Client: The target is a Stress-response A/B barrel domain-containing protein from Tetrasphaera japonica, possibly one domain of it, and the binder is a nanobody of 123 residues. Residues are numbered sequentially along each chain, not by an antibody scheme.

Target: MPDPGGHEPKPTRSLTHSTADGRKDTIMAIQQVTLSWLKEPDNEDHIRRLTEAAEKLKEIPGVCEVSIHPCARLGRPSQDETFHSALVVRFESAEAARAYGPHPLHVRAAELSQELTTQVRSYSYEL
Starting nanobody: QVQLVESGGGLVQAGGSLRLSCAASGSTPSGDFWGWYRQAPGKERELVAAIPEDDDTGYADSVKGRFTISRDNAKNTVYLQMNSLKPEDTAVYYCNFFDQDNIGGSEEFKFYWGKGTPVTVSS

How does the starting design sit?

Consultant: Everything here is computed, not measured: a structure prediction model supplies the poses, and its own rating of each interface supplies the changes in binding. In the modelled pose, the nanobody covers a helical stretch of the target, the loop at P102 and an edge strand. Binder F33 in CDR1 and A50 in CDR2 rest against target P102, with framework L47 reaching P102 and P104. Framework Y37 hydrogen-bonds through its side chain to the backbone of P102, and R45 and W113 both engage target E111. In CDR3, E107 pairs backbone to backbone with target V120, F109 touches V120, and F111 covers V107 and A110 while its backbone hydrogen-bonds to Q114. This design is the first reference.

Client: Predict the outcome of F109->I, in CDR3, on complex formation with the target.

Consultant: Complex formation is predicted to be about unaffected, so the reference stays as it is. F109 touches target V120; I109 keeps that contact and adds S113 and Q114. Nearby, binder E107 gains a salt bridge with target R121 but loses its hydrogen bond to the backbone of S122, and the bonds from G105 to R121 and S106 to Q119 also disappear. Isoleucine is smaller than phenylalanine but still nonpolar, which may be why V120 accepts either.

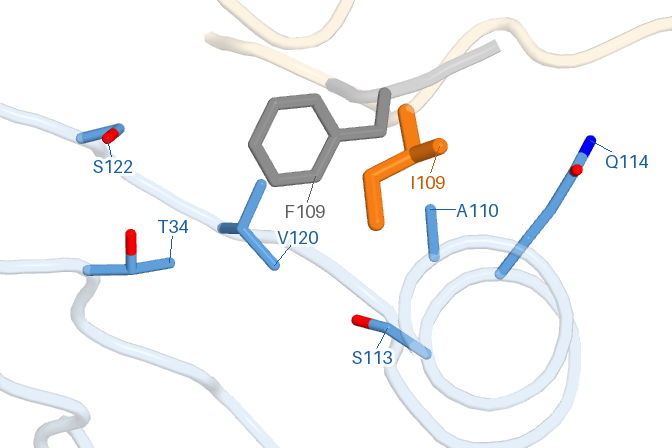
Close-up of F109->I, with the old side chain in gray, the new one in orange and target residues including A110, S113, Q114 and V120 in blue. In every panel, a dashed line is a polar contact in that particular model; the text follows the consensus of the predictions, so the two can differ.

Client: Can I order F33->R/F111->Y, one mutation in CDR1 and one in CDR3, without worrying about losing binding?

Consultant: No, binding is predicted to drop sharply, and the reference is unchanged. In the reference, F33 lies against target G101 and P102, while F111 covers V107 and A110. The mutant's pose is too uncertain to read new contacts from. Arginine puts a positive charge where a nonpolar ring met proline, a plausible cost, but the two mutations come together and their shares can't be separated.

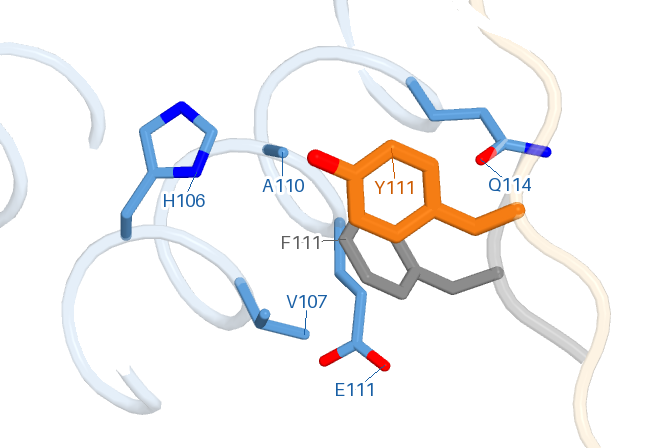
Close-up of F111->Y, with target residues H106, V107, A110, E111 and Q114.

Client: Kindly let me know what you would expect F111->V to do to the strength of binding, if anything.

Consultant: Probably strengthen it, by the predictions, and this mutant becomes the reference. F111 touches target V107 and A110; V111 gives up V107, keeps A110 and meets E111. The hydrogen bond from the binder's backbone at 111 to target Q114 survives, though S106 loses its bond to Q119. A compact nonpolar side chain may simply suit small A110 better than a bulky ring does.

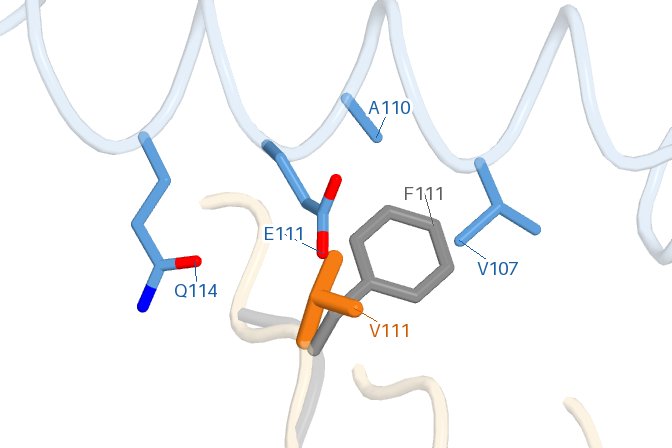
Close-up of F111->V, the old binder laid onto the new pose, with target residues V107, A110, E111 and Q114.

Client: How would P52->F/G105->S, in CDR2 and CDR3, change the binder's engagement with the target?

Consultant: It is predicted to strengthen engagement, and both mutations carry forward into the new reference. P52 has no lasting contact with the target, whereas F52 lies against R98 and P102. At 105, the glycine's backbone hydrogen bond to target R121 is lost and serine makes no steady contact. The new contacts are all at 52, where a large nonpolar ring plausibly suits proline, but the pair is not tested apart.

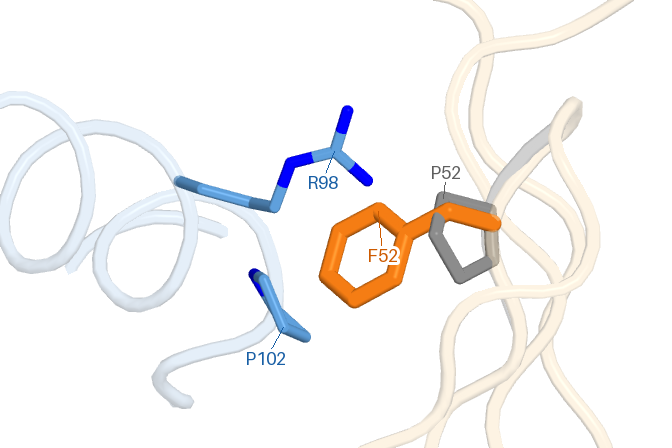
Close-up of P52->F, with target residues R98 and P102.

Client: Would you keep the F33->D variant or drop it?

Consultant: Drop it; predicted binding suffers, and the reference stands. F33 rests on target G101 and P102, while D33 holds no steady contact. The pose shifts too: binder F98 leaves target H106 and A110 for G101 and P102, F109 loses V120, and K110 picks up Q114. A small, negatively charged side chain likely cannot replace the nonpolar surface F33 offers to P102.

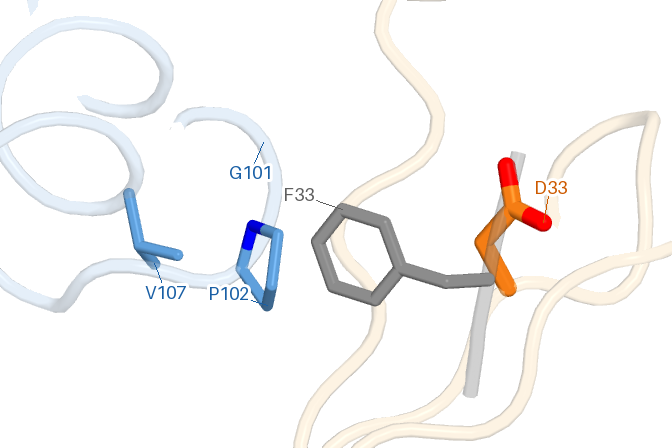
Close-up of F33->D, with target residues G101, P102 and V107.

Client: Predict the outcome of F98->L/V111->K, both in CDR3, on complex formation with the target.

Consultant: Complex formation is predicted to be strongly disfavoured, so neither mutation is kept. In the reference, F98 covers target H106 and A110, and V111 sits against A110 and E111 with its backbone bonded to Q114. The mutant's model is not reliable enough to say what replaces these contacts. A charged lysine where nonpolar valine met A110 is a likely problem, but the blame can't be divided between the two positions.

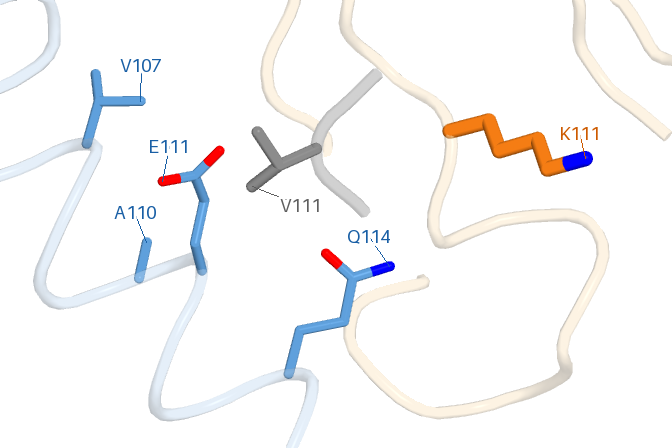
Close-up of V111->K, the variant laid onto the earlier design's pose, with target residues V107, A110, E111 and Q114.

Client: Can I order F52->D/F98->L without worrying about losing binding?

Consultant: No, binding is predicted to drop by a large margin, and the reference holds. F52 lies on target R98 and P102; D52 only grazes R98. L98 has faint contact with G101, H106 and A110, where F98 was firmly against the last two, and framework Y37 loses P104. Aspartate's charge is opposite to that of R98, yet that apparently doesn't make up for the lost nonpolar contact. How much each mutation contributes is unresolved.

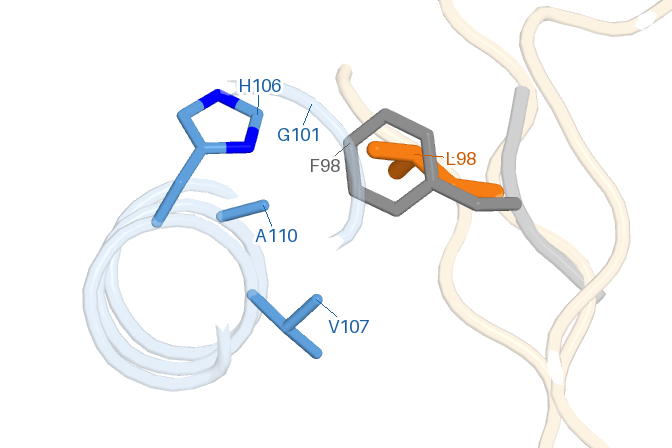
Close-up of F98->L, with target residues G101, H106, V107 and A110.

Client: Kindly let me know what you would expect V111->Y to do to the strength of binding, if anything.

Consultant: Probably weaken it, according to the model, so V111 stays in the reference. Y111 reaches target V107 and E111 but loses the A110 contact that V111 makes. The backbone hydrogen bond to Q114 is kept, so its loss can't be the reason. More likely, the tyrosine is too bulky for the place valine fills beside A110.

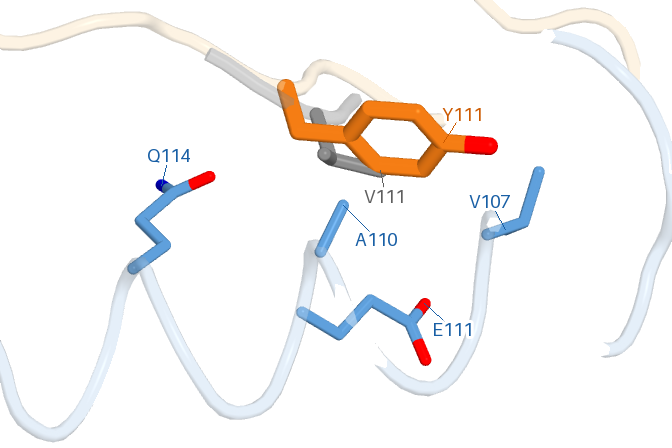
Close-up of V111->Y, with target residues V107, A110, E111 and Q114.

Client: How would Q100->I/F109->L, both in CDR3, change the binder's engagement with the target?

Consultant: It is predicted to leave engagement about unchanged, and the reference keeps Q100 and F109. Q100 makes only slight contact with target H106 and S122, while I100 settles against V120. F109 touches A110, S113 and V120; L109 keeps the first two, gains Q114 and loses V120. Nonpolar contact with V120 thus passes from 109 to 100, which may explain the even result.

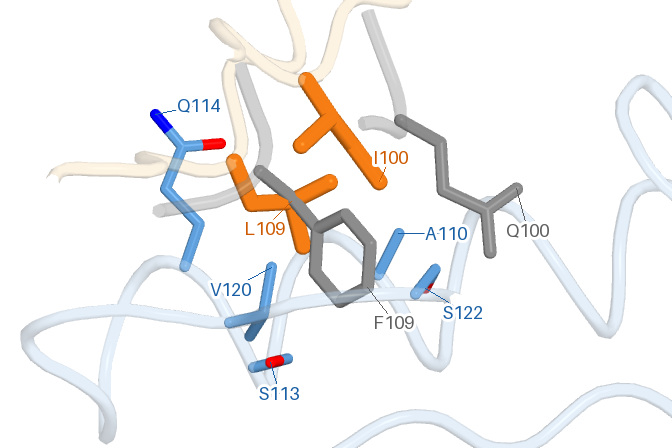
Close-up of Q100->I and F109->L, the old binder laid onto the new pose, with target residues A110, S113, Q114, V120 and S122.

Client: Would you keep the F98->L/F109->I variant or drop it?

Consultant: Either way; predicted binding barely shifts, and the reference is not replaced. L98 has only light contact with target H106 and A110, both well covered by F98. I109 keeps A110 and V120 but loses S113. Both replacements remain nonpolar, which may help, though the contacts don't fully explain why the thinner coverage at 98 costs so little here.

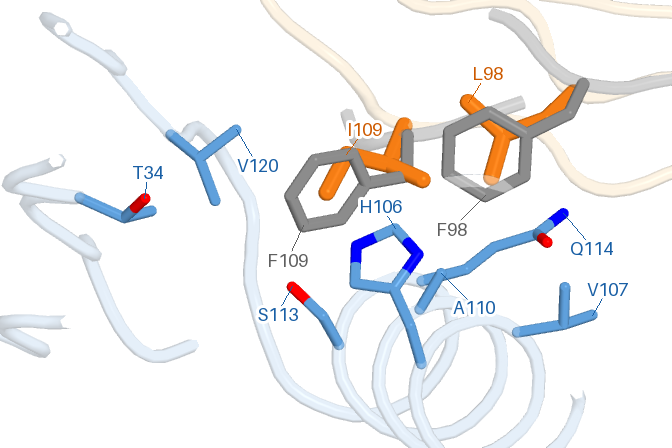
Close-up of F98->L and F109->I, with target residues including H106, A110, S113 and V120.

Client: Predict the outcome of F52->M/F98->L on complex formation with the target.

Consultant: Complex formation is predicted to be disfavoured, and the reference stays put. M52 keeps target P102 but loses R98, and L98 is left with a faint touch on A110. Methionine is nonpolar but lacks an aromatic ring, which may matter beside R98 and P102. Since F98->L is tolerated alongside F109->I, suspicion leans towards 52, without proof.

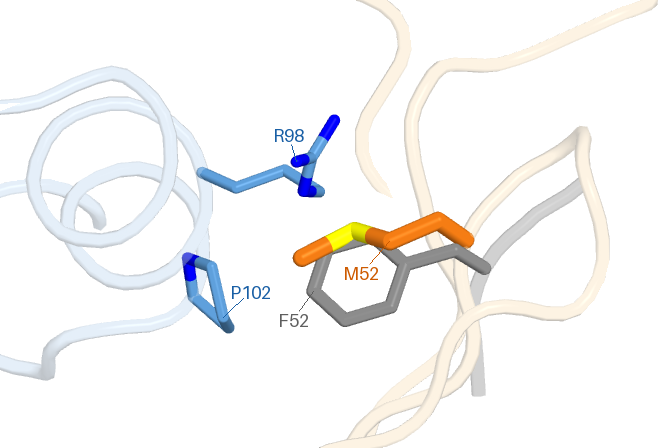
Close-up of F52->M, with target residues R98 and P102.

Client: Can I order G58->L/F109->I, in CDR2 and CDR3, without worrying about losing binding?

Consultant: Yes, binding is predicted to improve, and both mutations enter the reference. G58 has no steady contact, while L58 lies against target A99. I109 keeps A110 and V120 and gives up S113. Leucine adds nonpolar surface beside an alanine, a plausible gain. F109->I is about neutral in two earlier settings, which points towards 58, but G58->L is not tested alone.

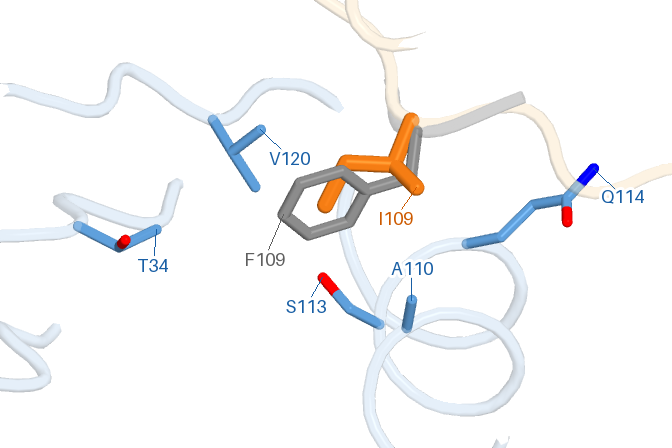
Close-up of F109->I, with target residues including A110, S113, Q114 and V120.

Client: Kindly let me know what you would expect F52->K/Q100->Y to do to the strength of binding, if anything.

Consultant: Probably weaken it, on the model's evidence, so the reference remains. K52 stays against target R98 and its side chain hydrogen-bonds to that residue's backbone, but contact with P102 is gone. Q100 bonds to S122; Y100 bonds to the backbones of V120 and S122 and also covers V120. Extra hydrogen bonds evidently don't rescue the pair. Placing positive lysine beside positive R98 is a likely cost, though the mutations are not separated.

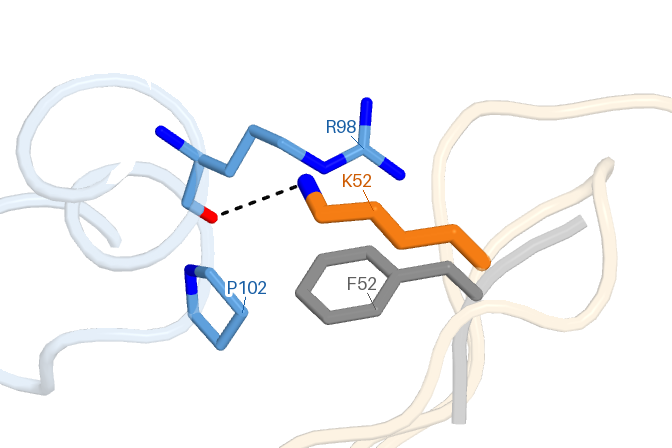
Close-up of F52->K, with target residues R98 and P102.

Client: How would E107->H/I109->L, both in CDR3, change the binder's engagement with the target?

Consultant: Engagement is predicted to stay about the same, and the reference is unchanged. E107 has a salt bridge with target R121; H107 loses it but still touches R121 and adds Q119. The backbone pairing with V120 persists. L109 keeps A110 and loses V120. That surviving backbone pairing may be part of why the changes cost little.

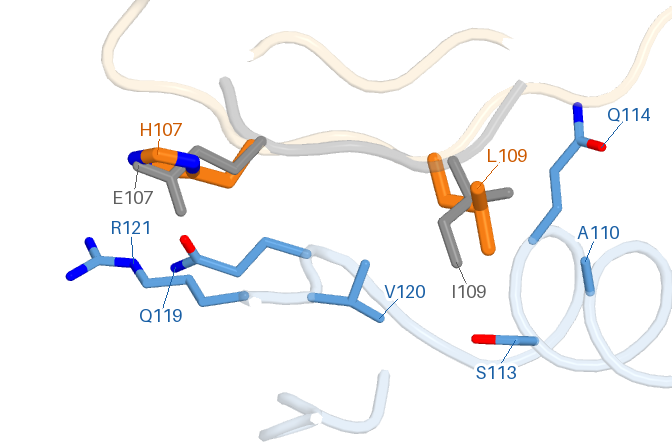
Close-up of E107->H and I109->L, with target residues A110, S113, Q114, Q119, V120 and R121.

Client: Would you keep the F52->N/L58->I variant, with both mutations in CDR2, or drop it?

Consultant: Drop it; predicted binding suffers, and the reference keeps F52 and L58. N52 has no steady contact, so target R98 and P102 lose their aromatic partner, and binder D54 loses its salt bridge with R98. I58 still lies against A99. Small, polar asparagine is a likely weak point, though the pair leaves some doubt.

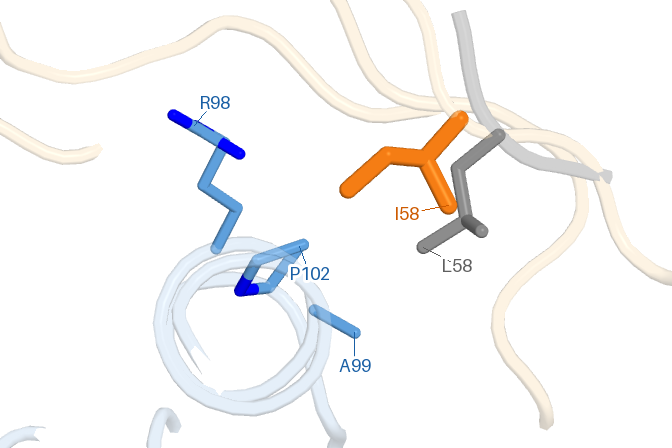
Close-up of L58->I, with target residues R98, A99 and P102.

Client: Predict the outcome of D56->E, in CDR2, on complex formation with the target.

Consultant: Complex formation is predicted to be about unaffected, and D56 stays. Both side chains only graze target R98. They carry the same charge, and the slightly longer glutamate gains no firmer hold.

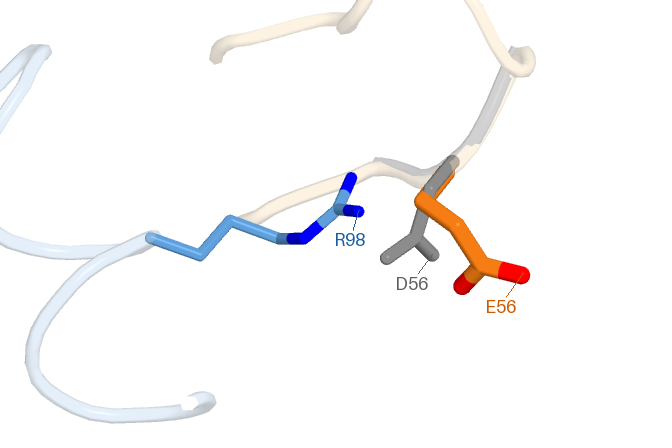
Close-up of D56->E, with target residue R98.

Client: Which design stands at the end, and how does it compare with the start?

Consultant: The best is the starting nanobody with P52->F, G58->L, G105->S, F109->I and F111->V. It is predicted to bind far better than the start, with a confidently modelled interface, though whether it really binds is unknown.

Final nanobody: QVQLVESGGGLVQAGGSLRLSCAASGSTPSGDFWGWYRQAPGKERELVAAIFEDDDTLYADSVKGRFTISRDNAKNTVYLQMNSLKPEDTAVYYCNFFDQDNIGSSEEIKVYWGKGTPVTVSS

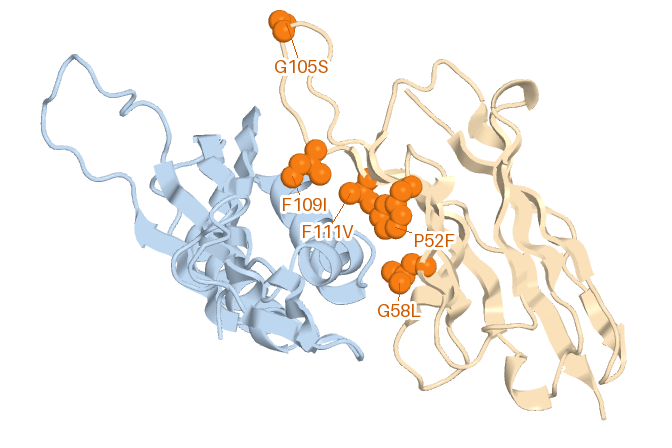
The whole final complex, target in pale blue and binder in pale orange, with the side chains that differ from the start as orange spheres.

Client: What does this target want from a binder?

Consultant: The predictions favor nonpolar side chains over target P102 and its neighbours. Keep phenylalanine at 33: aspartate alone weakens predicted binding, and arginine fails in a pair. Keep phenylalanine at 52 over R98 and P102; aspartate, methionine, lysine and asparagine all do worse there, though always with a second mutation. At 58, leucine against A99 looks helpful, again from a pair.

Against the helix, 111 wants a small nonpolar side chain beside A110. Valine beats phenylalanine and tyrosine in single swaps, and lysine fares badly in a pair. Position 109 is forgiving, with phenylalanine, isoleucine and leucine about equal near A110 and V120. Position 98 touches H106 and A110, but its need for phenylalanine is unsettled. At 107, the backbone pairing with V120 persists even when histidine replaces glutamate.

Above all, avoid charge at 33, and be wary of it at 52 and 111. An added hydrogen bond or an opposite charge near R98 does not appear to make up for losing nonpolar contact with P102.